The target is a MoaD/ThiS family protein from Bacillota.

Target sequence: MISIELALFATLRIYNPNGESSEPFKMQVPEGSTVAYLLETLKIPPGESKQVFINSCRQELDYVLQEGERVAVFPPIAGG

Starting minibinder: GDEFERMLLRLLAHESEAEFDRAADREVERLRRRGRLRRMMDYFQRLADRLPPDSGFPEFVRDLQRRPPGERRAVRGLMFYMWLNRGYFRRFLQ

Here is the predicted structure of the unmutated complex.
């Protein structure tokens, strides 16, 4: 298990397991987990387009998460 | 603020991510060398203040201010966020 920090912004705030919020929260995932796995675990539908930033750098769905990374997820503005 | 606005409009005109990335990296390094990264973050805050506070861009600015990854990374990330949503931000800045 690795620990990451996650923030869900805009309309994605409703998927925060600690209640609707954009505040960062810690989450544990299996070592080797991808961004795609993370979003699926949070029940974020694939049809809601996602812009994912890890340590302020955009990353793709197949990016493998690393211990201590800070993940920010946004919907597209036009879709939001 | 007009200098930052003009620079952002140039960045947002790129249709290719690769061209945007190269241009954004150059602009961030120029800001760093001239000691203007903080001023650019202040400009981003002023933009955020004109948007609904619970929309994505103001939330991102707030997060980066409260938990800074370093000024260079914060500025670069916000530029990329704006570029990913460039249809919106080009109109917003004009």
């Amino acid at each position: 298990m690795i620990s990451i920090e996650l923030a869900l912004f805009a309309t994605l705030r409703i998927y925060n397991p600690n209640g609707e919020s954009s505040e960062p929260f810690k989450m544990q995932v299996p070592e080797g987990s991808t961004v795609a796995y993370l979003l699926e675990t949070l029940k974020i539908p694939p049809g809601e387009s996602k812009q994912v930033f890890i340590n302020s750098c955009r990353q793709e769905l197949d990016y493998v998460l690393q211990e201590g990374e800070r993940v920010a997820v946004f919907p597209p503005i036009a879709g939001g | 603020g007009d200098e930052f606005e003009r620079m952002l409009l140039r960045l947002l005109a790129h249709e290719s991510e690769a061209e945007f990335d190269r241009a954004a990296d150059r602009e961030v390094e120029r800001l760093r060398r001239r000691g203007r990264l903080r001023r650019m973050m202040d400009y981003f805050q002023r933009l955020a203040d004109r948007l609904p506070p619970d929309s994505g861009f103001p939330e991102f600015v707030r997060d980066l201010q409260r938990r800074p990854p370093g000024e260079r990374r914060a500025v670069r990330g916000l530029m990329f966020y704006m570029w990913l949503n460039r249809g919106y931000f080009r109109r917003f800045l004009q």

All structures and effects on binding here are a model's predictions, presumably reasonable but not measured.

What does L11->F/E27->R, in the binder's first two helices, do to the starting design? It ranks about the same. Neither position holds steady contact with the target before or after, and binder F89 loses its packing on target I77 at no evident cost. The starting design remains the parent, the best so far, on which swaps are made.

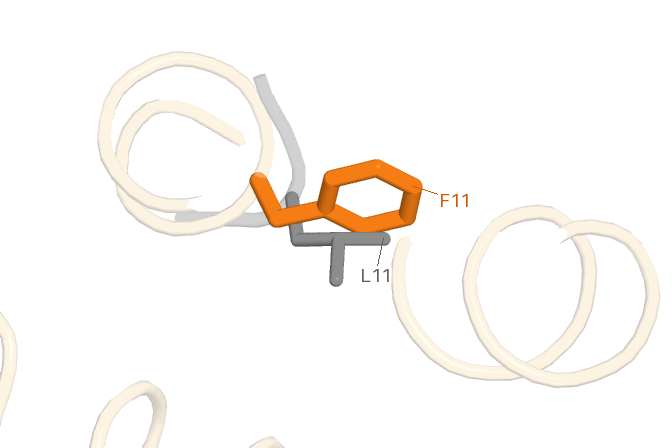
L11->F, with no target residue close enough to draw; close-ups show old side chains gray, new ones orange and target residues blue. Only one of the repeated predictions is pictured each time, with dashes for its possible hydrogen bonds; the text counts only contacts that most of the models share.

How does F60->I/Y88->I, in helices 4 and 6, fare? It is strongly disfavored by the calculation, which finds no reliable binding mode. In the parent, F60 rests against target F53 and F74, and Y88 against target I77. Isoleucine is hydrophobic but may lack the reach and flat face of these rings.

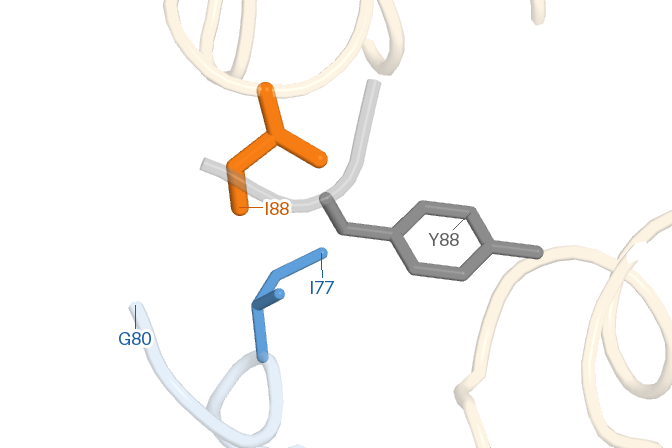
Y88->I beside target I77 and G80.

What about A13->G/P68->E, in helix 1 and the loop after helix 4? This design ranks higher and becomes the parent. Where proline only grazed target R70, E68 forms a salt bridge with it and hydrogen-bonds to target S56. Neighboring binder R67 gains hydrogen bonds to the backbone of target E5 and V71, though binder E17 loses its salt bridge to target R58. Position 13 makes no steady contact, so the new charge pair is the likelier cause, although it is not tested alone.

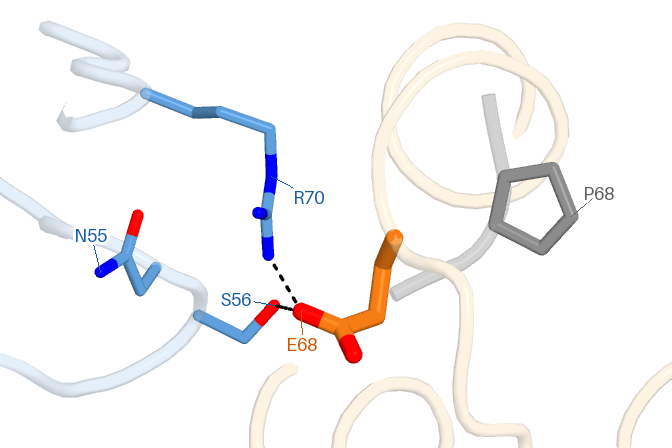
P68->E with target N55, S56 and R70.

How does the model treat E59->I/R73->L, in helices 4 and 5? It finds binding far less likely and cannot place the binder with confidence. The parent's E59 lies against target F9 and S22, hydrogen-bonds to the backbone of target A10 and pairs with target R13, while R73 hydrogen-bonds to the backbone of target N55. Hydrocarbon side chains can supply none of these polar links.

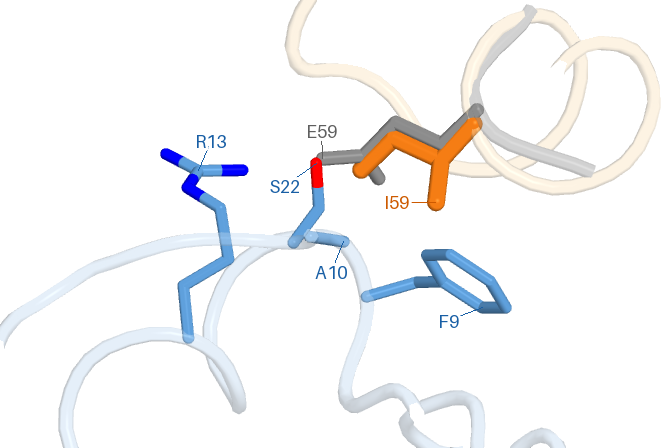
E59->I laid onto the parent's pose, with target F9, A10, R13 and S22.

What follows from E59->D/R86->F, in helices 4 and 6? The design ranks far lower, with no dependable pose. Aspartate keeps the charge but is one carbon shorter, perhaps too short to reach both target R13 and the A10 backbone. R86 has no steady target contact, though its swap could also contribute.

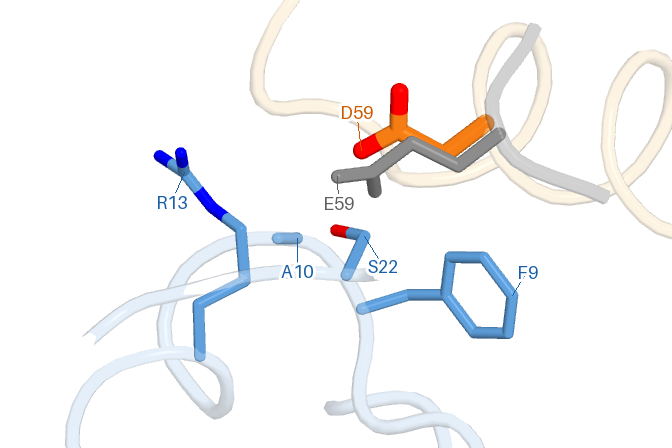
E59->D with target F9, A10, R13 and S22.

Where does F80->A/Y88->F, in helices 5 and 6, leave the design? It is expected to enhance affinity greatly, and both swaps carry forward. The parent's Y88 only brushes target G79, whereas F88, without the hydroxyl, settles against hydrophobic target I77. A80 gives up most of the phenylalanine's contact with target R58, yet binder E17 regains its salt bridge to that arginine, and binder N85 gains a hydrogen bond to the I77 backbone. Less bulk may let the binder seat better, but the credit cannot be divided between the swaps.

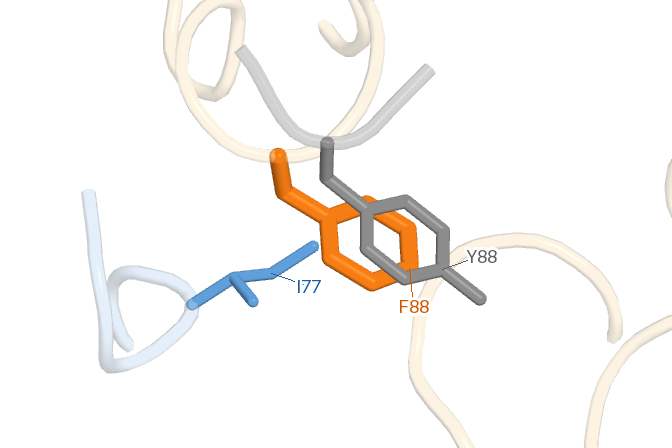
Y88->F next to target I77.

What happens with the adjacent helix 4 swaps E59->K/F60->Y? The calculation strongly disfavors them and yields no trustworthy complex. Lysine puts a positive charge where glutamate paired with target R13, so repulsion is plausible. Tyrosine adds a hydroxyl to the ring that lay against target F53 and F74, and this design cannot separate the two effects.

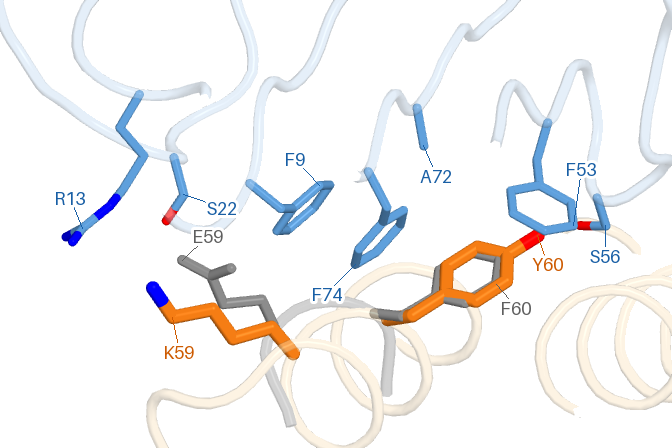
E59->K/F60->Y with target F9, R13, F53 and F74 among the surrounding residues.

How does G77->A/Y81->H, both in helix 5, compare with the parent? It is far less likely to bind, by the model. A77 presses on target F53 and S56, which glycine hardly reached, and H81 keeps tyrosine's contacts with target F53 and F74. Elsewhere, binder D54 loses its salt bridge and backbone hydrogen bond to target R13. The local contacts do not explain so large a drop, though the methyl may crowd the interface, or the smaller, more polar ring may suit the aromatic patch poorly.

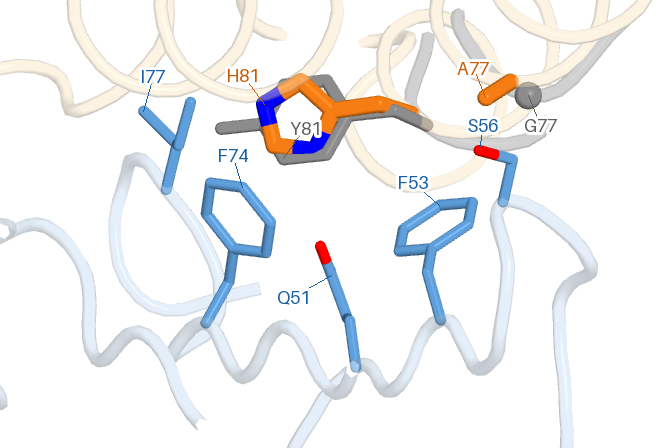
G77->A/Y81->H with target Q51, F53, S56, F74 and I77.

What is the effect of E59->D/Y81->W, in helices 4 and 5? The pair is expected to reduce affinity sharply. W81 covers target F53 and F74 and also reaches I77, but D59 keeps only its packing on target F9, losing the bonds to A10 and R13. Binder D54 also lets go of R13, and binder R66 of target E23. This supports the idea that aspartate is too short, although the bulky tryptophan might shift the binder too.

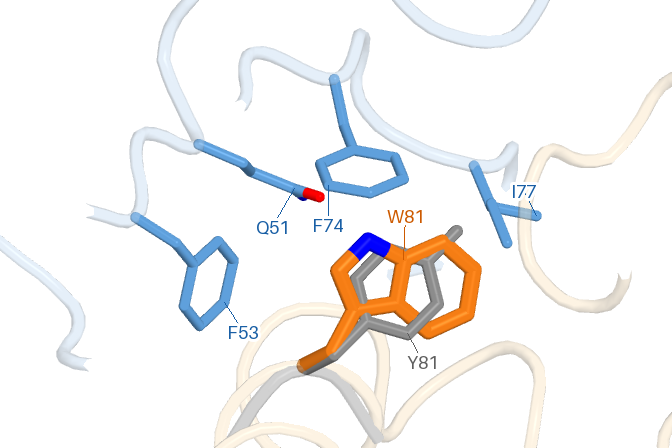
Y81->W with target Q51, F53, F74 and I77.

How does helix 5 take G77->R/Y81->P? The design ranks far below the parent, and its placement is uncertain. Arginine needs much more room than the glycine skirting target F53 and S56. Proline removes the ring that met target F53 and F74, and probably distorts the helix.

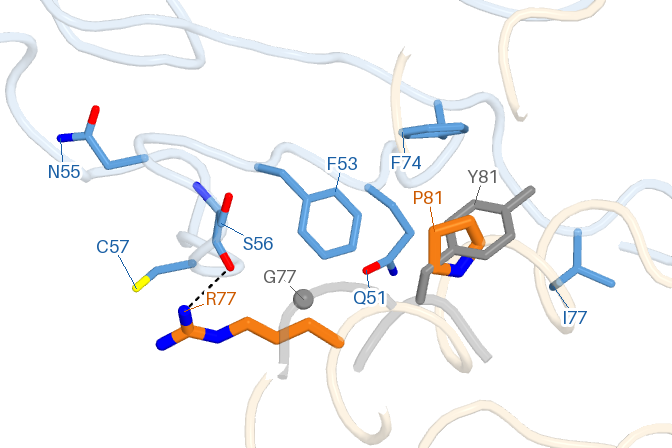
G77->R/Y81->P with target residues including F53, S56 and F74.

What comes of R67->L/R73->L, in helices 4 and 5? Binding becomes far less likely in the model, which settles on no convincing pose. The parent's R67 forms a salt bridge with target E5, hydrogen-bonds to the backbone of target E5 and V71, and leans on target P24 and R70. Leucine offers neither the charge nor the side-chain donors. R73 only skims target N55 and S56, so losing R67 probably matters more.

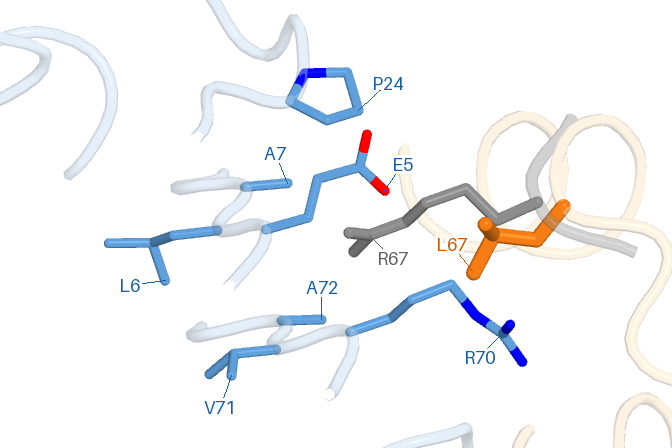
R67->L laid onto the parent's pose, near target E5, P24, R70 and V71.

What does the calculation make of E59->V/R73->S/G77->H/A80->K, across helices 4 and 5? It strongly disfavors the set and gives no credible binding mode. Valine cannot make glutamate's bonds to target A10 and R13. The other three positions touch the target only lightly in the parent, but histidine and lysine add bulk near target F53, and lysine brings a like charge toward target R58. Any of these could contribute.

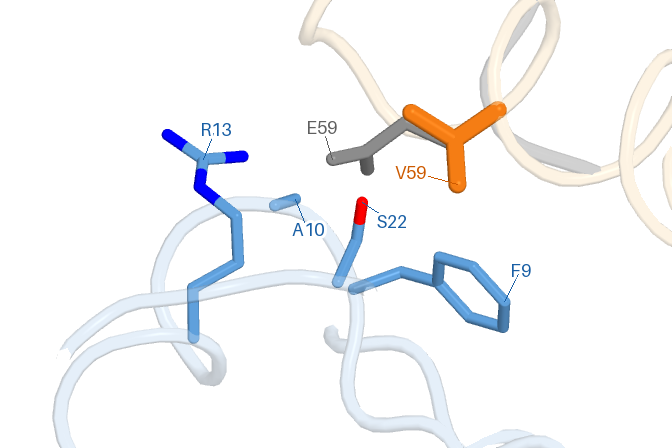
E59->V laid onto the parent's pose, with target F9, A10, R13 and S22.

And H14->P/R67->P/R73->L/A80->R, spanning the loop after helix 1 and helices 4 and 5? This design ranks much lower. P67 loses all of arginine's steady contacts, although binder R66 picks up a salt bridge to target E5, and binder D54 comes away from target R13. R80 lies against target F53 and R58, L73 only brushes target S56, and position 14 stays off the interface. Losing R67 is again a plausible cause.

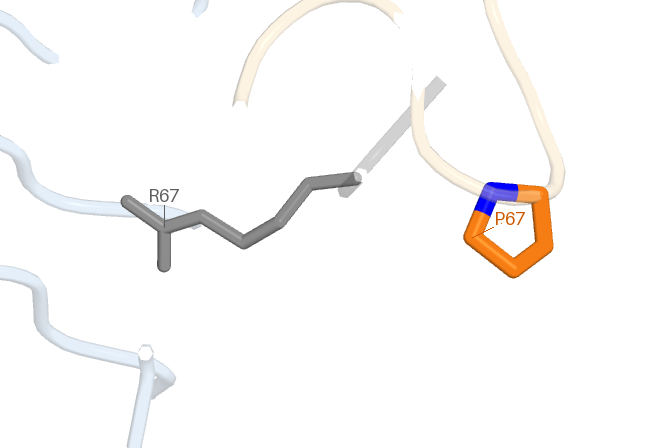
R67->P, with the parent laid onto the new pose and no target residue close enough to draw.

How does F60->Y/R91->N, in helices 4 and 6, rank? It comes out about level with the parent, which is kept. Y60 meets target F53 and F74 as phenylalanine does, while N91 gives up arginine's hydrogen bond to the backbone of target G79. Both changes seem tolerated, which points to lysine as the main problem in E59->K/F60->Y.

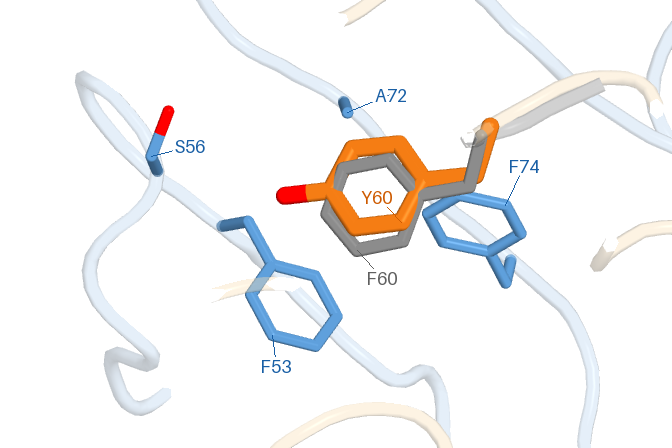
F60->Y with target F53, S56, A72 and F74.

What does E59->R/F60->M do in helix 4? It is expected to reduce affinity greatly, and no pose is well supported. Arginine replaces the salt bridge to target R13 with a likely repulsion, and flexible methionine takes away the ring facing target F53 and F74.

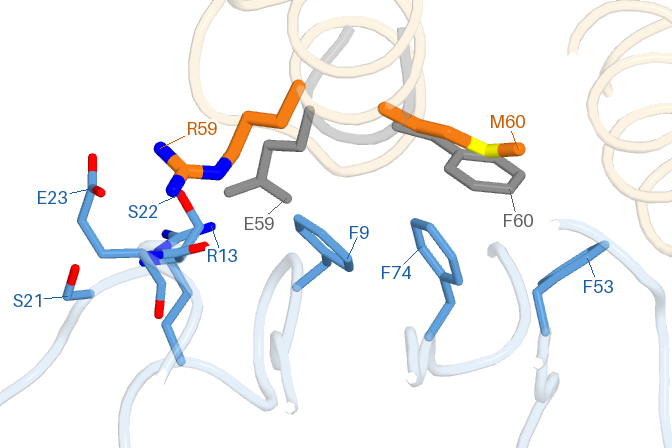
E59->R/F60->M laid onto the parent's pose, with target residues including F9, R13, F53 and F74.

What about A18->D/R36->L, in helices 2 and 3? The calculation has no real preference, so the parent stays. Neither position makes steady target contact in either form, which may be why their charges can change so freely.

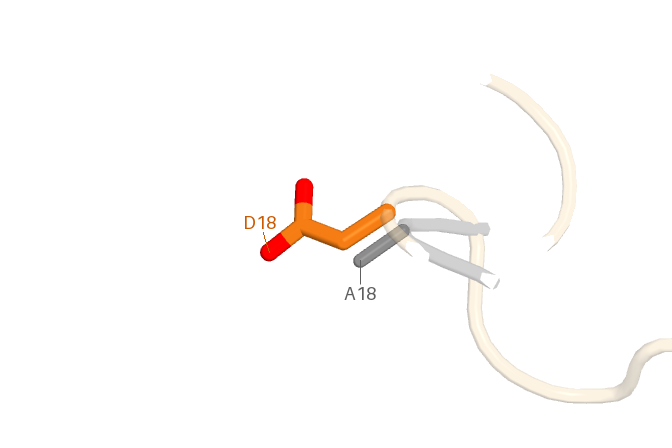
A18->D, with no target residue close enough to draw.

How does G1->S/F44->L/L64->V/M79->I, at the N-terminus and in helices 3, 4 and 5, fare? It is favored by the calculation and replaces the parent. V64 grazes target S56 as leucine did, and the other three make no steady contact. The only addition is binder R73 nearing the like charge of target R70, so the contacts do not explain the gain. Packing within the binder may be responsible.

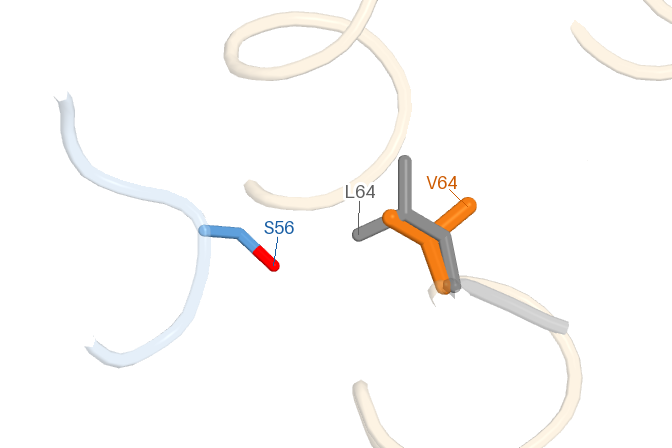
L64->V beside target S56.

What results from E59->D/R67->Y/Y81->M/N85->I, in helices 4 and 5 and the loop that follows? The design is far less likely to bind, by the model, and cannot be placed reliably. It shortens the acid serving target A10 and R13, removes the charge paired with target E5, and drops the ring on target F53, F74 and I77. Isoleucine also cannot reproduce N85's hydrogen bonds to target Q51 and the I77 backbone. No single swap can be blamed.

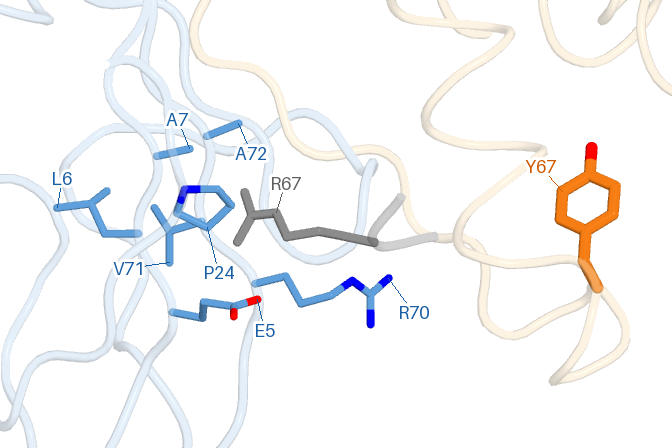
R67->Y laid onto the parent's pose, near target E5, P24, R70 and V71.

The best design overall carries G1->S/A13->G/F44->L/L64->V/P68->E/M79->I/F80->A/Y88->F and ranks far above the start, with a confidently predicted interface.

Final sequence: SDEFERMLLRLLGHESEAEFDRAADREVERLRRRGRLRRMMDYLQRLADRLPPDSGFPEFVRDVQRREPGERRAVRGLIAYMWLNRGFFRRFLQ

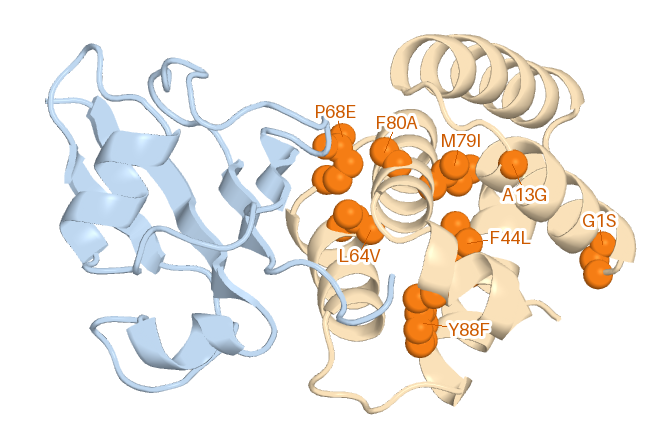
The final complex, target pale blue and binder pale orange, with side chains that differ from the start as orange spheres.

Against this target, the predictions favor a hydrophobic center flanked by matched charges. Target F53, F74 and I77 are covered by phenylalanine or tyrosine at binder position 60, tyrosine at 81 and phenylalanine at 88, supported by L84, F89 and the hydrogen bonds of N85. On the polar side, the model prefers glutamate at 59 for target R13 and the A10 backbone, with D54 also holding R13, arginine at 67 for target E5 and the nearby backbone, and glutamate at 68 for target R70 and S56. Glycine at 77 and alanine at 80 leave room near target F53.

The predictions argue against shortening, neutralizing or reversing the charge at binder position 59, replacing R67 or Y81, losing the ring at 60, and adding bulk at 77 or 80. These swaps all came in combination, so the case is strongest where the pattern recurs, above all at E59.